# A nanobody against a Colletotrichum Bet v I/Major latex protein domain

The surface this nanobody covers is mostly β-strand, with aromatic and small side chains lying among charged ones. It belongs to a Bet v I/Major latex protein domain-containing protein from Colletotrichum. All structures and binding changes described here are computed predictions rather than experimental observations.

Target sequence: MKFTSLTAVPLALLCGAVSASPLAPRNESKIFIGQVTDTFNASVGTIWGIYSAFGAAQLYMKNVTFNELTGFGPGAVRDITLAGQFARERLDWVDADKHSLAYTLYEAPGLPAVNIQGTIELNDIGNNNTEIVWTARADARADAITAGAEDGIKARVLDIYTSSIAIVKGLV

Starting nanobody: QVQLVESGGGLVRTGGSLRLSCAASGSSVRSNSMKWYRQAPGLQREWIATISSDGSVYYASSVEGRFTGSRENEETVYLYLNNLEPEDTAVYYCEVFDRKEIKPYWGQGTQVTVSS

Computed backbone of the complex, before any changes:
């Protein structure tokens, strides 16, 4: 069991400063935000080749104009520019055997959320079809989502995931 | 060892201009993209611009058209602040990401104050 500090932080003046950790343990103290499940008419290896390319988000994420990767594998960081906005994400872990990975949005100036983890799980469902389960969870400790912004963040996350899936369906 | 120094801040009247500079030294940050941020008292830090290694510049919507970034060389970038308004008053920071440690380094910041 892991104890997490519950120290309250004032909402109105939160700095976008990042308490980055290059390595985050799986499945710790996270709350569910949303999930998208869908299928591709392509093999799991093909879909994995797309989503595991952490430094190539401009190819499978909507409205990315610049993506810069620092490092490789778990602990790598991608800096993403989306139409005049900035986001920074860390690759938390990769399980190539299970075609799954997780990453954390840990710096997003101007967004009322931080420390949101995305998990992509790809399942071979036969006949060269692949299921994607794409889940977003927030750090339960505090500050992940500004009070009152929860529904907006959920909607934004689901739109991002759905938009990416639509792009990839068009590539395969 | 990474060192990062901003300069060029000062007091200027509304409508004035300033040039900020940032010099980053250290082999693990040489030629890296460099970013400008600002933070006014009581507000969240705001991303302003990214100046890539090849000199391409990406701007926050709030400053596009008024601010111009440029890269002088592998260690030094500028931010030209034009047509300044009192709302631009802030400490301006430069950031560079260290390739080996995979973490950001920040300068001390340079104060920009725009008077009415």
């Amino acid at each position: 069991m892991k104890f997490t500090s519950l120290t309250a932080v004032p909402l109105a003046l939160l700095c976008g400063a990042v308490s980055a950790s290059p390595l985050a343990p799986r499945n710790e103290s996270k709350i569910f935000i949303g999930q998208v499940t869908d299928t591709f008419n392509a093999s799991v290896g093909t879909i994995w080749g797309i989503y595991s390319a952490f430094g190539a988000a401009q190819l499978y994420m909507k409205n990315v104009t610049f993506n810069e990767l620092t490092g490789f594998g778990p602990g790598a960081v991608r800096d993403i520019t989306l139409a005049g906005q900035f986001a920074r994400e860390r690759l938390d872990w990769v399980d190539a055997d299970k075609h799954s990975l997780a990453y954390t949005l840990y710096e997003a100036p101007g967004l009322p959320a931080v420390n949101i983890q995305g998990t992509i799980e790809l399942n071979d469902i036969g006949n060269n079809n692949t299921e994607i389960v794409w889940t977003a969870r927030a750090d339960a400790r505090a500050d992940a989502i500004t009070a009152g912004a929860e529904d907006g963040i959920k909607a934004r996350v689901l739109d991002i995931y759905t938009s990416s899936i639509a792009i990839v369906k068009g590539l395969v | 060892q990474v060192q990062l120094v901003e300069s060029g801040g000062g007091l200027v009247r509304t409508g004035g201009s300033l040039r900020l500079s940032c010099a980053a030294s250290g082999s693990s940050v040489r030629s890296n993209s460099m970013k400008w941020y600002r933070q006014a008292p009581g507000l969240q830090r705001e991303w302003i611009a990214t100046i890539s290694s090849d000199g391409s510049v990406y701007y926050a919507s709030s400053v596009e058209g008024r601010f111009t970034g440029s890269r002088e060389n592998e260690e030094t970038v500028y931010l030209y602040l034009n047509n300044l308004e009192p709302e631009d008053t802030a400490v301006y920071y430069c950031e560079v990401f260290d390739r080996k440690e995979i973490k950001p380094y920040w300068g001390q910041g340079t104060q920009v104050t725009v008077s009415s």

Residues are numbered sequentially along each chain, without an antibody numbering scheme. Mutations are always in the binder, and each candidate is built from and compared with the incumbent, the best design so far.

At the start, binder T50, S52 and Y58 in CDR2 gather around target F66, while F97 and I102 in CDR3 cover target T70 and V77. Binder K35 and E95 form salt bridges with target D79 and R88, respectively. Binder S33 hydrogen-bonds to target E68, and the framework adds Y37 against target E107 and W47 against target Q85 and F86.

## 1. K35H + S52R

This candidate ranks far worse than the starting design, and no reliable complex emerges. In CDR1, K35 pairs with target D79 and rests against F86; histidine is shorter and mostly neutral, so it probably cannot keep that salt bridge. Arginine also brings considerable bulk to serine's place beside target F66. Either could be responsible.

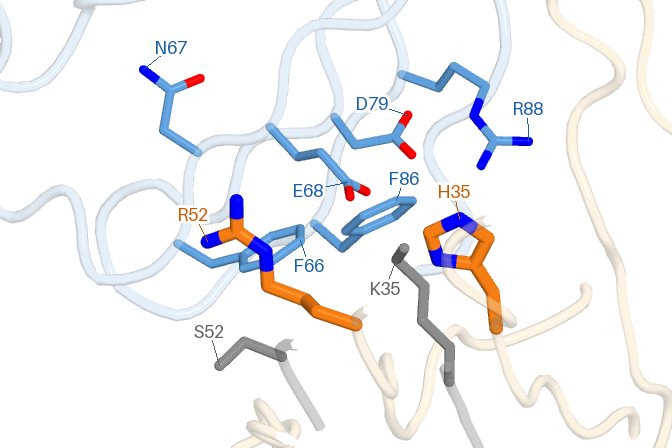
K35H + S52R near target F66, E68, D79, F86 and R88, with old side chains gray, new ones orange and target residues blue. Here and below, any dashes link polar atoms that lie close in one sampled model; the text follows the consensus of the predictions, so the two can differ.

## 2. V57T + Y58E

With V57T + Y58E, the design falls far behind in the prediction and docks differently. CDR2 position 57 has no lasting target contact as either residue. Y58 lies against target F66, whereas glutamate finds no stable partner, suggesting that a charge is a poor substitute for ring-to-ring packing.

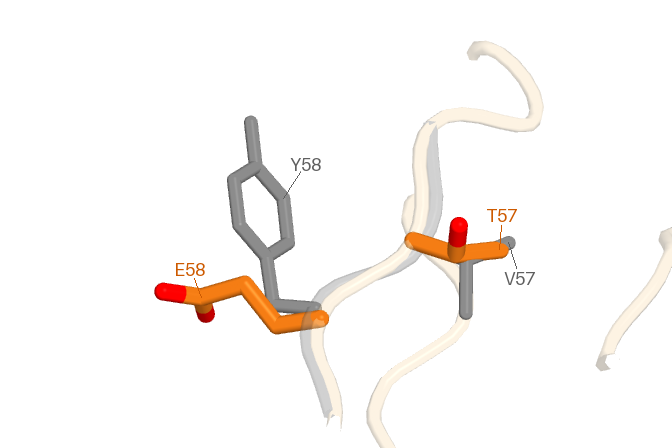
V57T + Y58E with the two binders overlaid and no target residue near enough to draw.

## 3. T50V + E95K

The pair T50V + E95K is expected to reduce affinity sharply, and the model cannot place the binder with confidence. Valine keeps threonine's shape beside target F66 but lacks its hydroxyl. The likelier problem is the charge reversal in CDR3, which would turn attraction to target R88 into repulsion, despite removing a like charge near target E107.

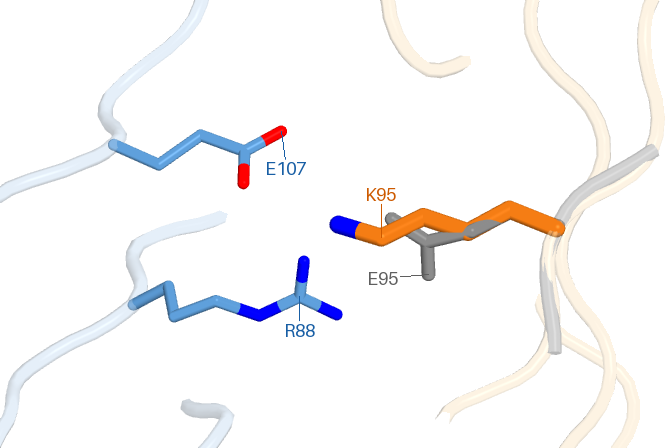
E95K overlaid on the incumbent's pose, beside target R88 and E107.

## 4. S52A + R99E

This candidate comes out ahead in the prediction and becomes the incumbent, carrying both mutations forward. Alanine touches target F66 as serine did, and a small nonpolar group plausibly suits that ring. CDR3 position 99 only grazes target T70 with either charge. Nearby, the backbone of binder S33 gains a hydrogen bond to target E68. The gain cannot be assigned to one mutation.

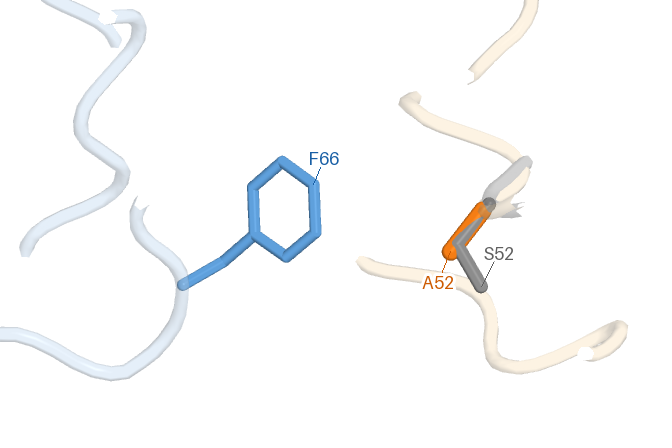
S52A beside target F66.

## 5. S33N + I102L

The S33N + I102L variant ranks far below the new incumbent, with no dependable binding geometry. S33 in CDR1 now holds target E68 through both side chain and backbone, an arrangement the larger asparagine may disturb. I102 fits against target T70, G71 and V77, and leucine, although equally hydrophobic, branches at a different carbon.

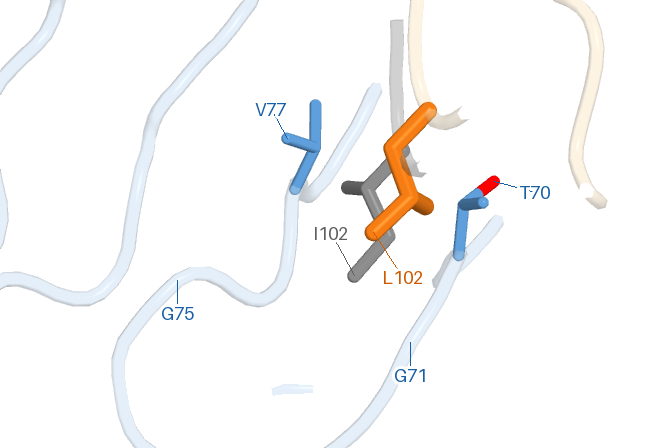
I102L among target T70, G71, G75 and V77.

## 6. K100E + K103R

Binding is predicted to be much weaker with K100E + K103R, and the pose shifts. Neither CDR3 position touches the target consistently before or after mutation, so the contacts do not explain the loss. A change in loop shape or overall charge is possible.

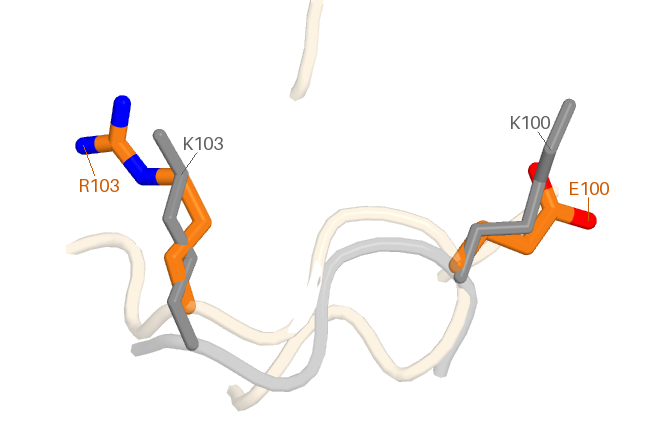
K100E + K103R with the binders superimposed and no target residue within drawing range.

## 7. T50S + I102Q

This combination lands far behind the incumbent in the prediction, and its placement is uncertain. Serine removes a methyl group from a residue resting on target F66. Glutamine puts a polar amide where isoleucine covers target T70, G71 and V77. Both changes plausibly weaken nonpolar packing.

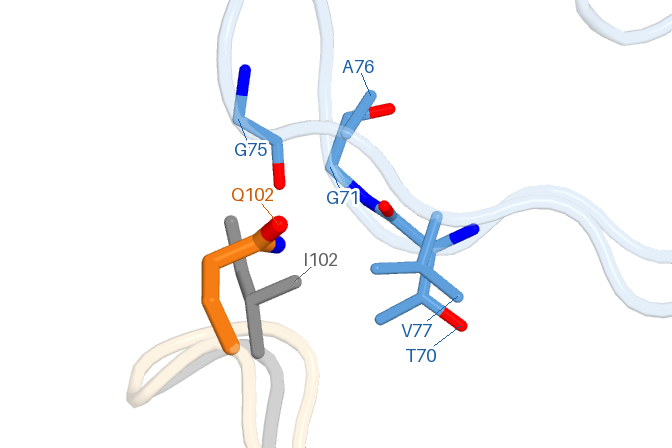
I102Q modelled onto the incumbent's pose, near target T70, G71, G75, A76 and V77.

## 8. T50S + Y58R

Pairing T50S with Y58R is also expected to cut affinity greatly, and the prediction settles on no clear complex. Both mutations alter the CDR2 cluster around target F66. The incumbent's Y58 additionally covers target T65, and a flexible, charged arginine may replace that rigid surface poorly.

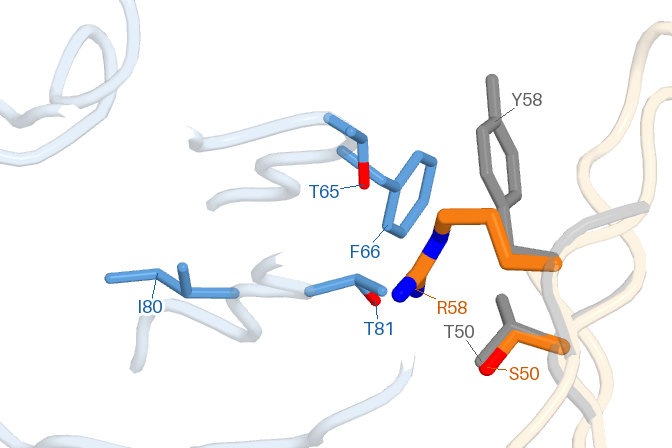
T50S + Y58R overlaid on the incumbent's pose, beside target T65, F66, I80 and T81.

## 9. K35H + E99Q

The candidate ranks much worse and yields no trustworthy pose. In the incumbent, K35 forms salt bridges with both E68 and D79 of the target, while E99 merely brushes target T70. Histidine at 35 has now accompanied large losses with different partners, which points to a need for lysine's reach and charge without proving it.

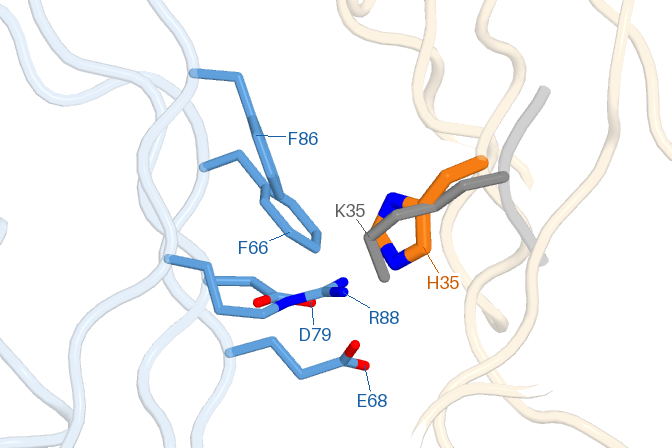
K35H surrounded by target F66, E68, D79, F86 and R88.

## 10. S33Y + Y58L

With S33Y + Y58L, the nanobody is predicted to bind far more weakly, in no well-defined orientation. Tyrosine is probably too large to reproduce serine's close hydrogen bonding to target E68. Leucine remains hydrophobic but offers no flat ring to target T65 and F66.

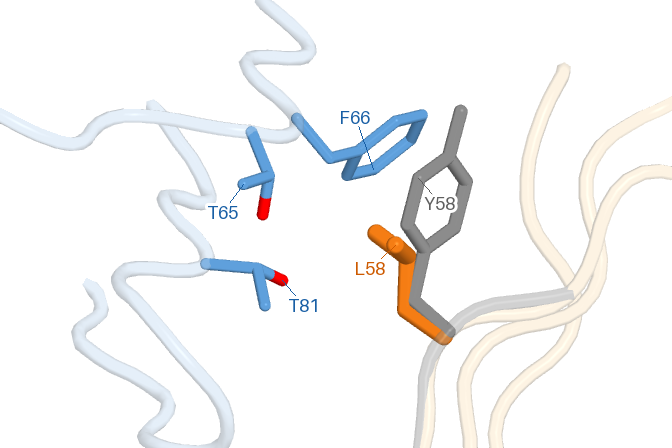
Y58L placed on the incumbent's pose, next to target T65, F66 and T81.

## 11. S31R + Y58A

This pair trails far behind in the prediction, leaving the docking unresolved. S31 in CDR1 only skims target E68. An arginine there might complement the acid, but no benefit is evident alongside Y58A, which removes most of the side chain covering target T65 and F66.

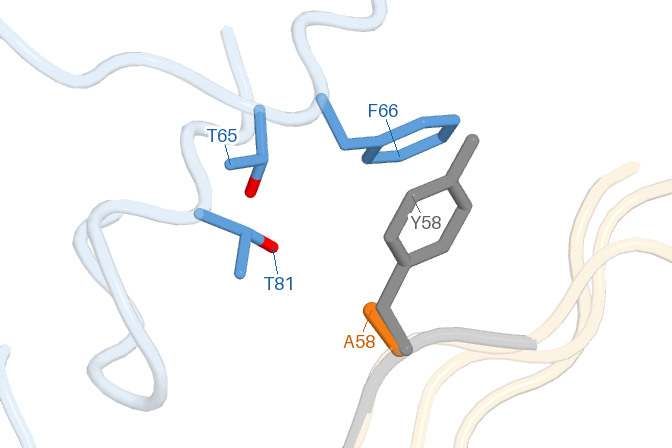
Y58A superimposed on the incumbent's pose, with target T65, F66 and T81.

## 12. Y59F + E95D

Despite their chemical modesty, Y59F + E95D rank far worse, with no convincing complex. Y59 in CDR2 makes only glancing contact with target G84. Aspartate preserves the charge at 95 but is a carbon shorter, so it may fail to reach target R88.

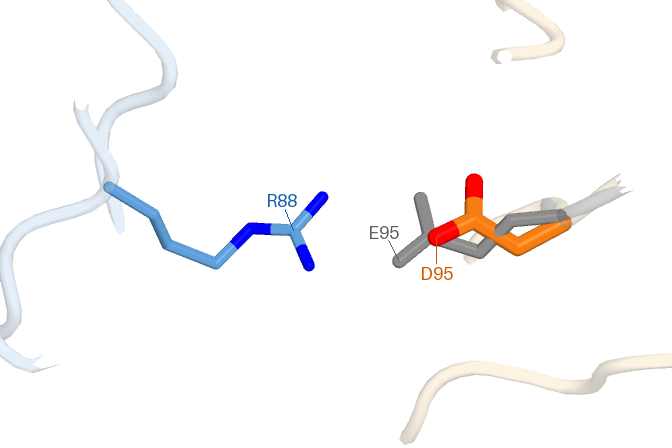
E95D laid onto the incumbent's pose, opposite target R88.

## 13. S33R + Y59Q

A large drop in affinity is expected for S33R + Y59Q, and the binder's position becomes unreliable. Arginine could in principle pair with target E68, but serine's short-range hydrogen bonds suggest little room for it. Glutamine also replaces the ring at 59, on the edge of the interface near target G84.

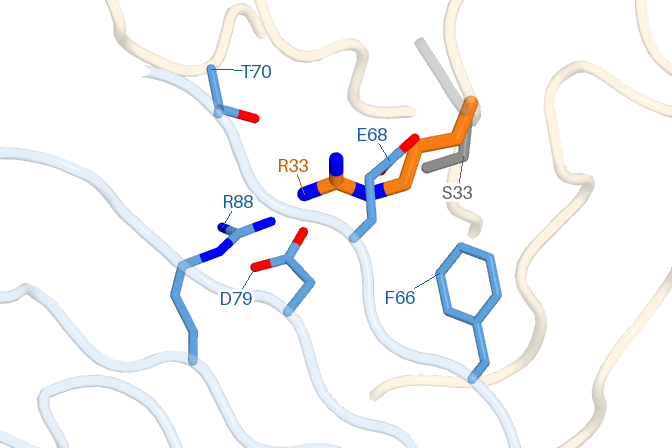
S33R overlaid on the incumbent's pose, among target F66, E68, T70, D79 and R88.

## 14. S33D + Y59R

This candidate comes out far behind in the prediction and adopts another pose. D33 forms a salt bridge with target K62 instead of contacting E68, which would probably repel it. R59 leaves target G84 and makes a backbone hydrogen bond with target K169. New polar contacts do not by themselves make a better design.

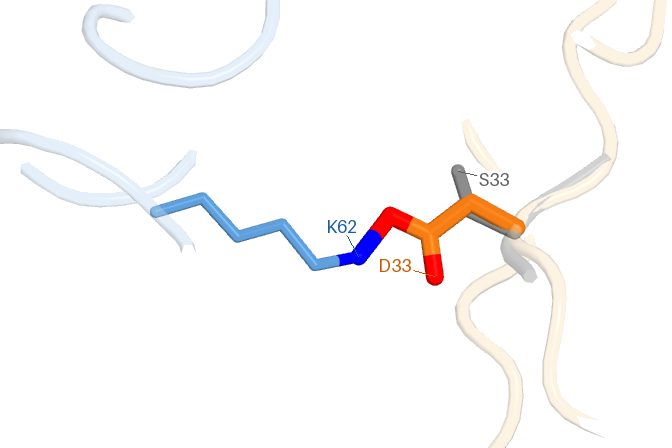
S33D beside target K62, with the two binders overlaid.

## 15. A52Q + Y58F

The A52Q + Y58F variant is predicted to bind much more weakly. Phenylalanine still meets target F66 but loses T65, and glutamine only brushes target F66 and E68. Binder S33 loses its backbone bond to target E68, Y37 its bond to target E107, and W47 its contact with target Q85. A larger residue at 52 may pry the surfaces apart, although the missing tyrosine hydroxyl could also matter.

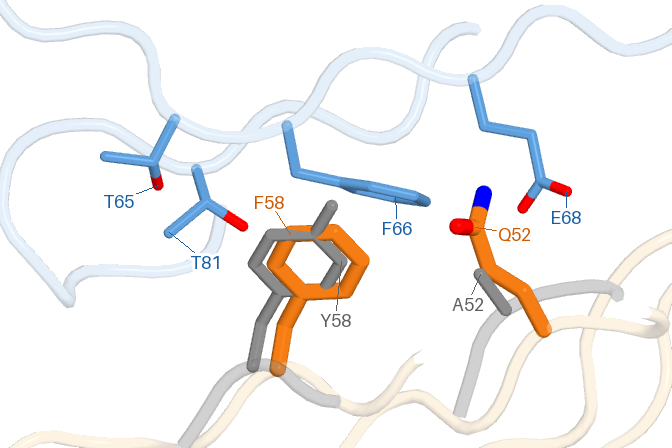
A52Q + Y58F near target T65, F66, E68 and T81.

## 16. A52K + E99R

Here too the ranking is far worse. Lysine still lies against target F66, while the restored R99 makes no persistent contact. The same S33, Y37 and W47 interactions disappear as with A52Q + Y58F. Since both candidates lengthen residue 52, crowding there is a reasonable inference.

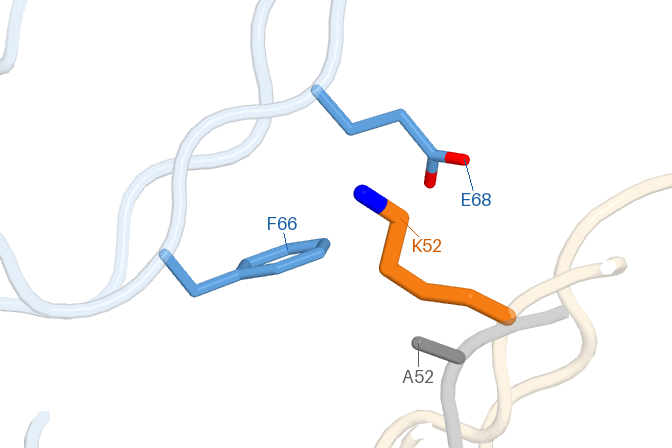
A52K beside target F66 and E68.

## 17. Y58E + K100E

These mutations are expected to reduce affinity substantially, and the binder docks differently. Glutamate at 58 gives up tyrosine's packing on target T65 and F66, and position 100 stays out of regular contact. Both mutations have appeared in other large losses, so their effects cannot be separated.

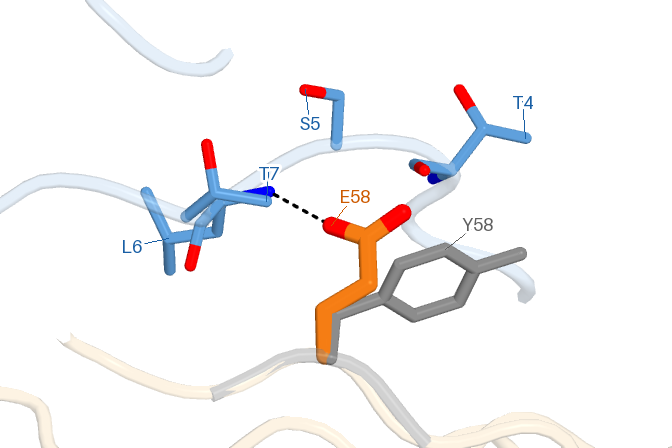
Y58E with the binders superimposed, near target T4, S5, L6 and T7.

## 18. N32G + F97L

With N32G + F97L, the design ranks better and replaces the incumbent. CDR1 position 32 touches target E68 only lightly, before and after. Leucine keeps phenylalanine's contacts with target T70, V77 and R88, so an aromatic ring appears unnecessary there. Binder E95 no longer sits close to target E107, which may ease repulsion. Leucine's smaller size or glycine's flexibility could permit that adjustment, but neither is tested alone.

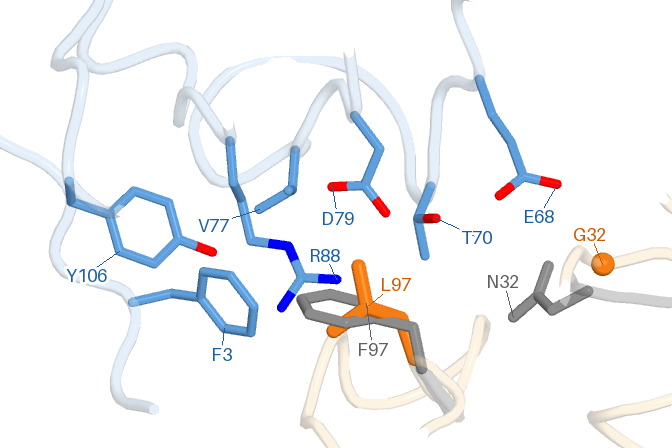
N32G + F97L near target E68, T70, V77, D79 and R88.

## What the target wants from a binder

The best design overall carries N32G + S52A + F97L + R99E. It ranks far better than the start, and its interface is predicted with confidence.

Final nanobody: QVQLVESGGGLVRTGGSLRLSCAASGSSVRSGSMKWYRQAPGLQREWIATIASDGSVYYASSVEGRFTGSRENEETVYLYLNNLEPEDTAVYYCEVLDEKEIKPYWGQGTQVTVSS

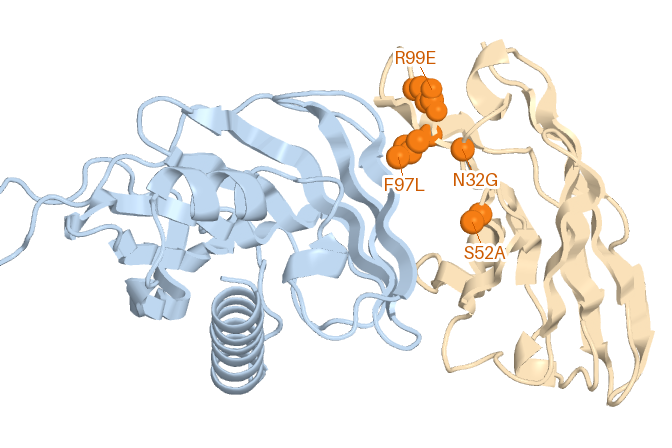
The final complex, with the target pale blue, the binder pale orange and side chains that differ from the start as orange spheres.

Because the mutations come in pairs, preferences at single positions remain inferences. Around target F66, the predictions favor threonine at binder position 50, a small residue such as alanine at 52, and tyrosine at 58. Over target T70 and V77, they favor aliphatic packing from L97 and I102, with E99 also touching T70.

The charged part of the site appears to need both matching charge and suitable length: binder K35 for target E68 and D79, binder E95 for target R88, and a compact S33 to hydrogen-bond with target E68. The framework completes the interface, though it is not varied here. Y37 bonds to target E107, W47 covers target T81, Q85, F86 and P109, and S61 forms a backbone hydrogen bond with target G84.

The predictions disfavor long side chains at 52, larger or acidic residues at 33, replacing Y58, and shortening or recharging residues 35 and 95. Even conservative substitutions, and changes at CDR3 positions that make no lasting target contact, can accompany large predicted losses.